# Reshaping a nanobody against an HxlR family regulator

The binder covers a helical surface of an HxlR family transcriptional regulator from an unclassified Streptomyces, where hydrophobic side chains lie among acidic ones. It is a nanobody, and each chain is numbered sequentially, without an antibody numbering scheme.

Target: MTRARAQDTNVCGVSAAIVVIEGKWKTTLLWLLEAGPHRPGELRRKVPEISEKVLTQALREMEEDGLVHREVYDVLPPKTVYSLSAFGRELAEALGPLSDWGHRRLDLLTAAPTAVS

Starting nanobody: QVQLVESGGGSVQAGGSLRLSCAASGNVSSLKGMGWFRQGPGKEREGVASIRLSGGATYYTDSVKGRFTISQDNAKNTIYLQMNSLKPEDTAMYFCAGVELSLWSPFDPELFAYWGRGTQVTVSS

Co-folded model of the target and the binder:
């Protein structure tokens, strides 16, 4: 039986998008995966603060949300590679201008305290 | 493939101005951003200014803010760097670069896939 949520009829598109990038690491992982496919170990090397458990959970959630593909190669030991899906690439494109807006906000926050009214 | 060709370099006295141009050709629709990097004698390559081609958001390294302006002419697939109040420390080879990534660090040269051959800017005191 499908989950029906009557209150979801008022969810705006921004709120729906924010849900899939919530958490500390998913925007960073999108950034890394836009540049190309990665093994989990490569992601951890580039983001040493993220634990293996947290990384695995974030990638699983991103896969469930259709943002990444996971391929497992039948070799010894097994090799897993993550890549950005086409839907994930669309999200990355949408986030570019938001990132630009965010950089402008950071510039304003480093200016004099009364620079933004 | 994208080809980037810079022009407008030269020699100028301190306090002077130069305008660099970079024309992009080939598969230009793949580019999300373009920018200028520079490399001085004995120094590492550093970012100078970058622009997101859609919407025109601009970024500048601190040492050039207020003096340099990056702009674009989308009809000509060209970006410009207007360099005013030039200082001897601005002397460098200036490179145009292009990026295909939407989530980019505007000054990380590893993210830029395309590079021009460079144009020399020399500022004498």

All structures and binding changes here are computed predictions, with no laboratory measurement behind them. Each design makes substitutions in the running best, initially the starting nanobody, and is compared with it.

## Design 1

The binder changes Y to H at position 59, in CDR2, and L to M at position 101, in CDR3. Y59 hydrogen-bonds to the target's D100 and H103, while L101 touches its E34 and A35.

The predicted affinity conferred by this pair exceeds that of the running best, and both substitutions carry forward. H59 rests against D100 without those hydrogen bonds, and M101 also reaches the target's W31. Flexible methionine may fit that ring well, though either substitution could be responsible.

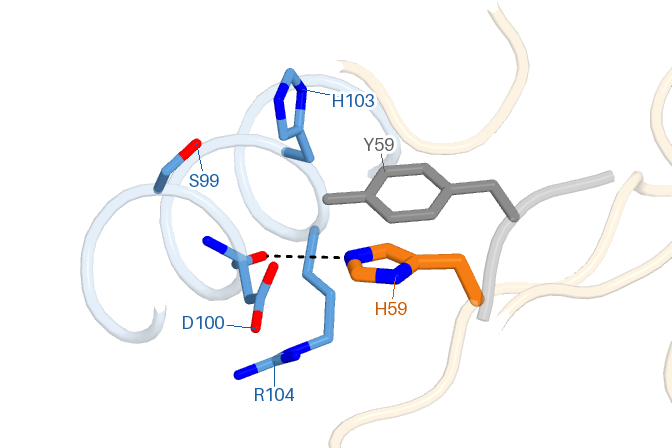
Y to H at position 59 (old side chain gray, new orange), with target D100 and H103 in blue. Dashes in these pictures mark polar contacts in a single prediction; a bond that most other predictions lack is treated as absent in the text.

## Design 2

In CDR3, S becomes T at position 102 and P becomes L at position 106. S102 hydrogen-bonds to the target's E34 and touches E93; P106 lies against its H103.

Our model suggests that the pair severely hinders recognition, and no reliable binding arrangement emerges. Threonine's extra methyl may crowd the site, or the loop may need proline's rigidity.

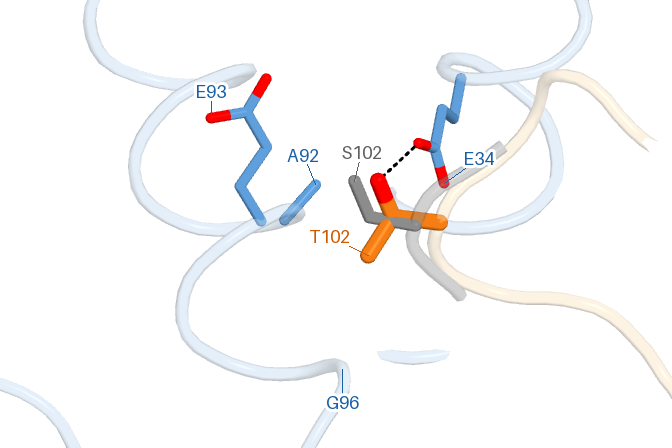
S to T at position 102, near target E34, A92 and E93.

## Design 3

Next come R to H at position 52, in CDR2, and L to M at position 103, in CDR3. R52 forms a salt bridge with the target's D100 and hydrogen-bonds to its G96 backbone. L103 nestles among target L30, W31, A92 and L95.

For this variant, predicted binding strength shrinks sharply, and its placement is uncertain. Shorter, mostly neutral histidine probably cannot replace the salt bridge, but methionine may share the blame.

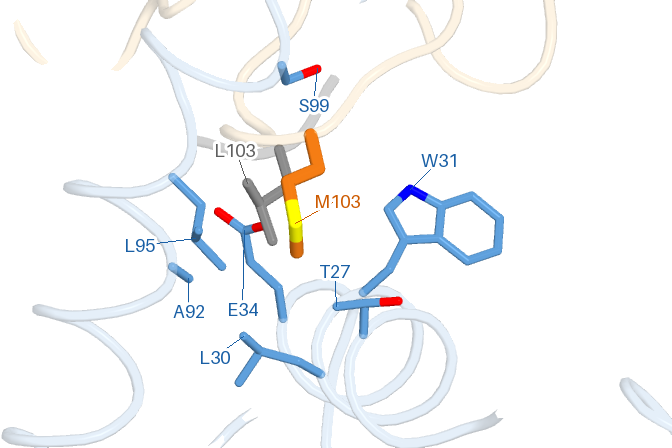
L to M at position 103, among target L30, W31, A92 and L95.

## Design 4

This design changes A to T at position 57, in CDR2, and L to Y at position 103. A57 touches the target's D100, and L103 occupies the hydrophobic pocket beside its W31.

Swap these in and the nanobody ends up a stronger predicted binder, becoming the running best. T57 still touches D100. Y103 gives up contact with target L30 and E34 but reaches S99 and hydrogen-bonds to the T27 and W31 backbone. A ring with a polar tip plausibly suits this pocket, although threonine may contribute.

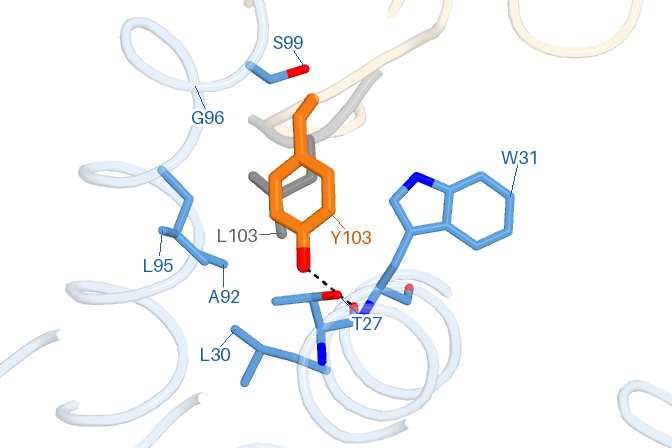
L to Y at position 103, with target T27, W31, L95 and S99.

## Design 5

The only substitution is P to D at position 106, where proline leans on the target's H103.

The binder with D106 is a much weaker predicted hit than the running best. Aspartate makes no lasting target contact, suggesting that proline's ring matters for packing, loop shape or both.

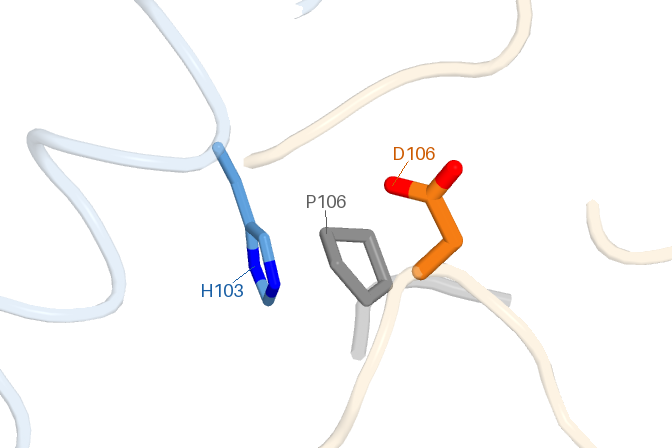
P to D at position 106, beside target H103.

## Design 6

Two CDR3 residues change: S to E at position 102 and L to I at position 111. S102 sits among the target's E34, A92 and E93, while L111 touches its W31.

The computed outcome is a greatly destabilized complex, with no dependable docking. Glutamate between acidic target residues probably causes repulsion, though isoleucine's effect cannot be separated.

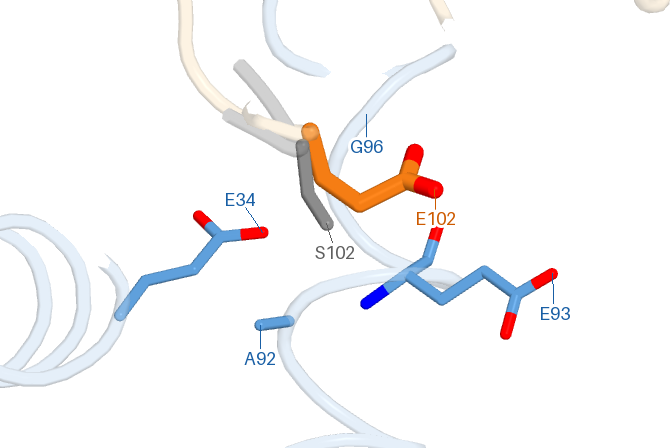
S to E at position 102, near target E34 and E93.

## Design 7

Here Y becomes N at position 103 and S becomes F at position 105. Y103 fills the pocket by the target's W31, whereas S105 only grazes its H103.

The predicted affinity conferred by the pair falls far below that of the running best, and the model cannot settle on an interface. Asparagine may leave the pocket underfilled, and phenylalanine may crowd the loop.

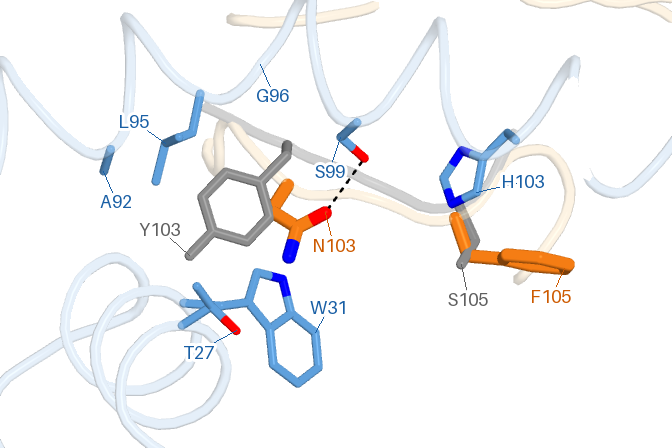
Y to N at position 103 and S to F at position 105, with target W31, L95 and H103.

## Design 8

The substitutions are Y to F at position 103 and P to Y at position 106. Y103 hydrogen-bonds to the backbone of target T27 and W31; P106 touches target H103.

Our model suggests that they hinder recognition. F103 stays in the pocket but loses the T27 bond, and binder M101 loses touch with target E34. Y106 gains a hydrogen bond to target D100, which apparently cannot offset losing the hydroxyl, the proline or both.

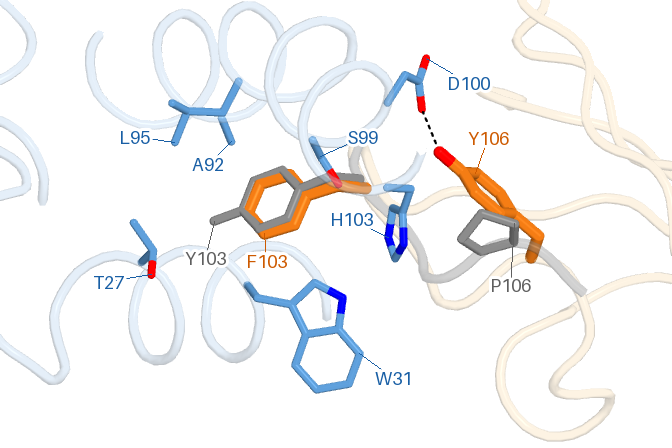
Y to F at position 103 and P to Y at position 106, with target T27, W31, D100 and H103.

## Design 9

This design changes S to A at position 102 and Y to D at position 103. The old residues hydrogen-bond to the target's E34 and its pocket backbone, respectively.

For this variant, modelled binding strength drops steeply, leaving no credible complex. Alanine lacks serine's hydroxyl, and burying aspartate among hydrophobic residues is probably costly.

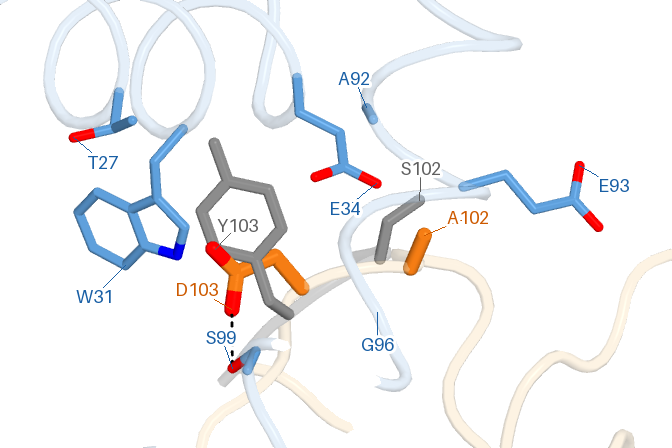
S to A at position 102 and Y to D at position 103, near target W31, E34 and A92.

## Design 10

R becomes K at position 52 and S becomes E at position 102. R52 grips the target's G96 and D100, and S102 bonds to its E34.

Swap these in and the nanobody ends up a far weaker predicted binder, with no well-defined position. Lysine keeps the charge but lacks arginine's broad hydrogen-bonding head, while glutamate again risks repulsion.

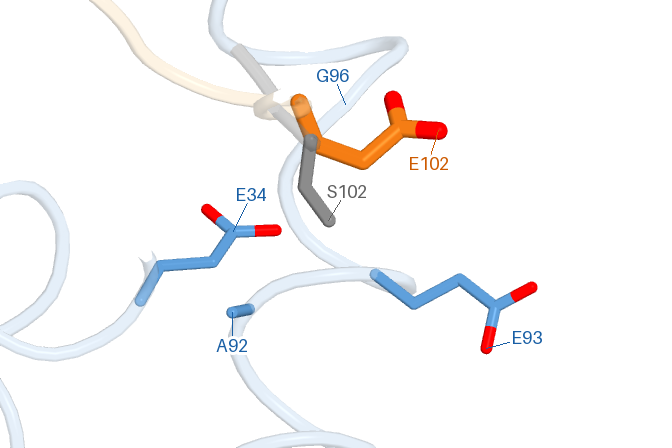
S to E at position 102, with target E34, A92 and E93.

## Design 11

The binder changes M to K at position 101 and Y to K at position 103. Both old side chains touch the target's W31.

The binder with both lysines is a much weaker predicted hit, and its docking is unresolved. Despite acidic target residues nearby, these sites seem to prefer uncharged packing.

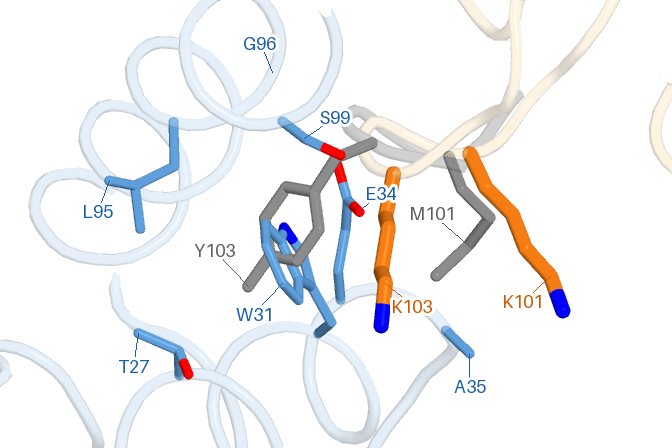
M to K at position 101 and Y to K at position 103, around target W31, E34 and L95.

## Design 12

K becomes F at position 32, in CDR1, and S becomes D at position 102. K32 forms a salt bridge with the target's E93, which S102 also touches.

The predicted outcome is a severely destabilized complex of uncertain geometry. Removing a positive charge while adding a negative one probably makes this acidic patch repulsive.

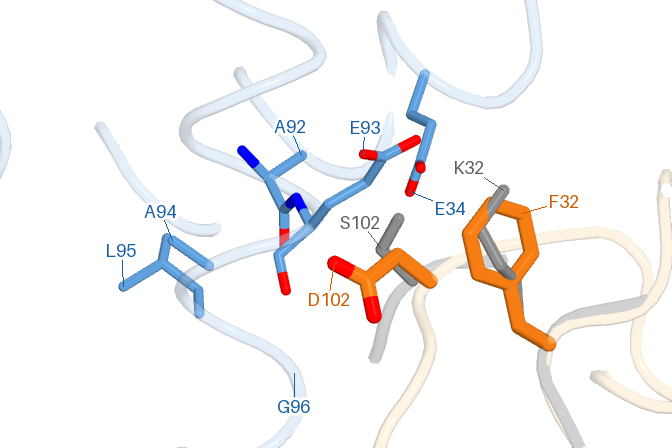
S to D at position 102 and K to F at position 32, laid onto the earlier design's pose near target E34 and E93.

## Design 13

The substitutions are R to K at position 52 and L to G at position 111. R52 engages the target's G96 and D100, and L111 its W31.

The computed affinity conferred by the pair trails that of the running best by a wide margin. K52 keeps the salt bridge but loses G96, and G111 scarcely reaches W31. Binder K32 and T57 also lose their contacts, so the interface appears to loosen broadly.

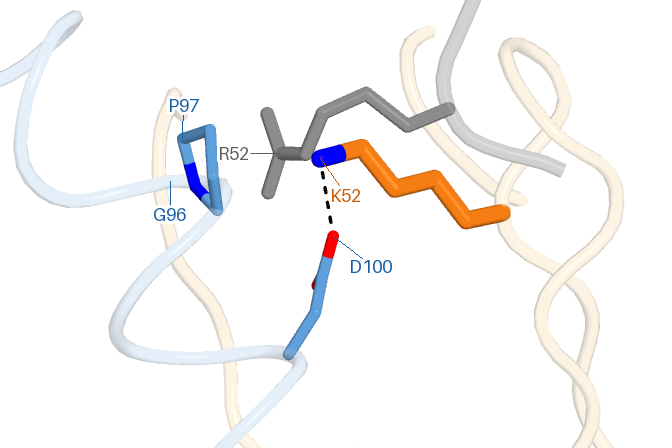
R to K at position 52, beside target G96 and D100.

## Design 14

This design changes H to Y at position 59 and M to L at position 101, restoring the starting residues. H59 currently hydrogen-bonds to the target's D107, and M101 touches its W31, E34 and A35.

Our model suggests that the reversal hinders recognition. L101 touches the same residues, while Y59 and binder T57 hydrogen-bond to target D100. The contacts do not explain the decline, but it agrees with Design 1.

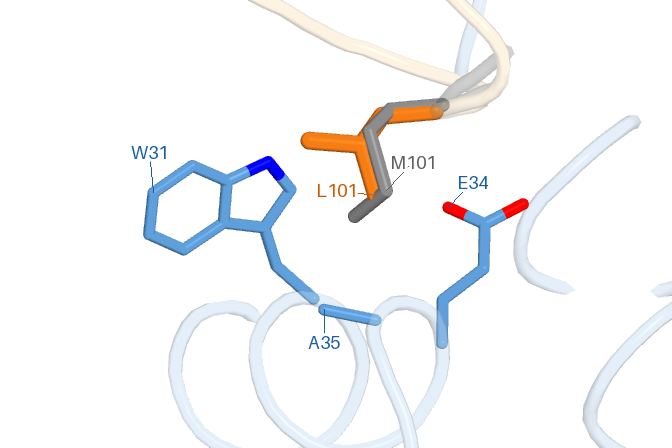
M to L at position 101, against target W31, E34 and A35.

## Design 15

The single substitution is L to Q at position 111, where leucine rests on the target's W31.

For the Q111 variant, predicted binding strength grows, making it the running best. Glutamine still touches W31, and binder K32 stops packing against target E93, so the contacts offer no clear explanation. Perhaps an amide suits a partly exposed site.

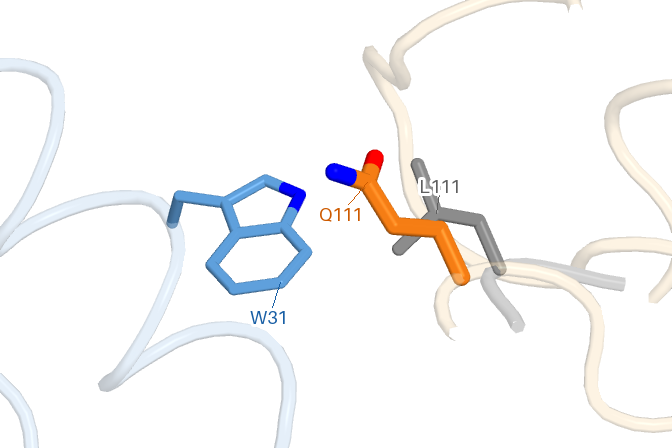
L to Q at position 111, beside target W31.

## Design 16

T returns to A at position 57, and Y to L at position 103. T57 touches the target's D100, while Y103 reaches its T27 and S99.

Swap these in and the nanobody ends up a weaker predicted binder. A57 still meets D100. L103 regains target L30 and E34 but loses T27 and S99, and binder M101, S102 and W104 each shed contact. Tyrosine may help seat the whole loop, though position 57 changes too.

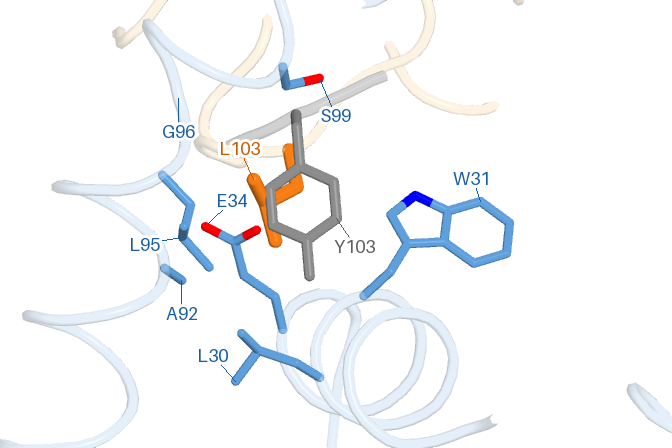
Y to L at position 103, among target L30, W31, L95 and S99.

## Design 17

Only S to H at position 102 is made, where serine bonds to the target's E34 and touches its A92 and E93.

The binder with H102 is a far weaker predicted hit. Histidine keeps these contacts and adds packing against E34, so lost contacts are not the explanation. Its bulk may strain a tight site.

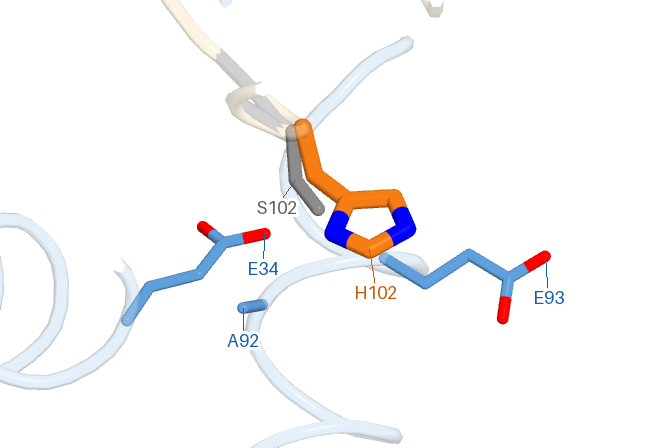
S to H at position 102, with target E34, A92 and E93.

## Design 18

R becomes G at position 52 and Y becomes L at position 103. R52 holds the target's G96 and D100, and Y103 fills the pocket by its W31.

The modelled outcome is a greatly destabilized complex, with no trustworthy orientation. Leucine allows a defined interface in Design 16, so losing arginine is probably a major cause.

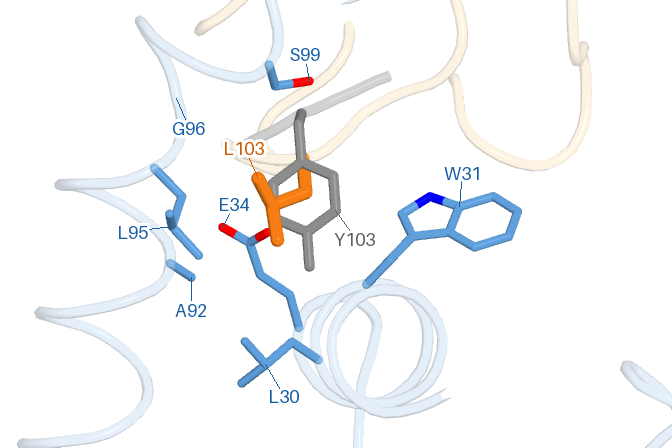
Y to L at position 103, near target L30, W31 and A92.

## What this target wants

The best design overall is Design 15, carrying T57, H59, M101, Y103 and Q111. Its interface is confidently modelled, and its predicted binding far exceeds that of the starting nanobody.

Final nanobody: QVQLVESGGGSVQAGGSLRLSCAASGNVSSLKGMGWFRQGPGKEREGVASIRLSGGTTHYTDSVKGRFTISQDNAKNTIYLQMNSLKPEDTAMYFCAGVEMSYWSPFDPEQFAYWGRGTQVTVSS

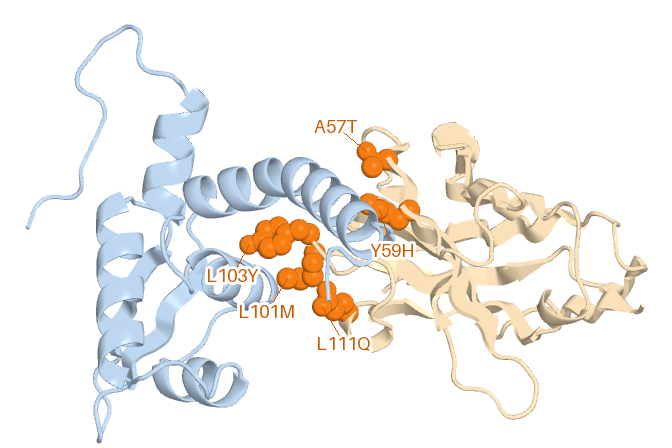
The final complex, with the target pale blue, the binder pale orange and side chains that differ from the start as orange spheres.

In CDR3, the predictions favor tyrosine at binder position 103, filling the pocket by target W31, A92 and L95 while bonding to its backbone. They favor small, hydroxyl-bearing serine at 102 beside target E34, proline at 106 against target H103, and methionine at 101 and glutamine at 111 against target W31.

In CDR2, they favor arginine at 52, linking target D100 and G96, supported by threonine at 57 and histidine at 59. The preferences at 52, 57, 59, 101 and 103 rest on paired substitutions, so individual credit remains uncertain.

The predictions argue against bulk or negative charge at binder position 102, charged or small polar residues at 103, and replacing R52 or P106.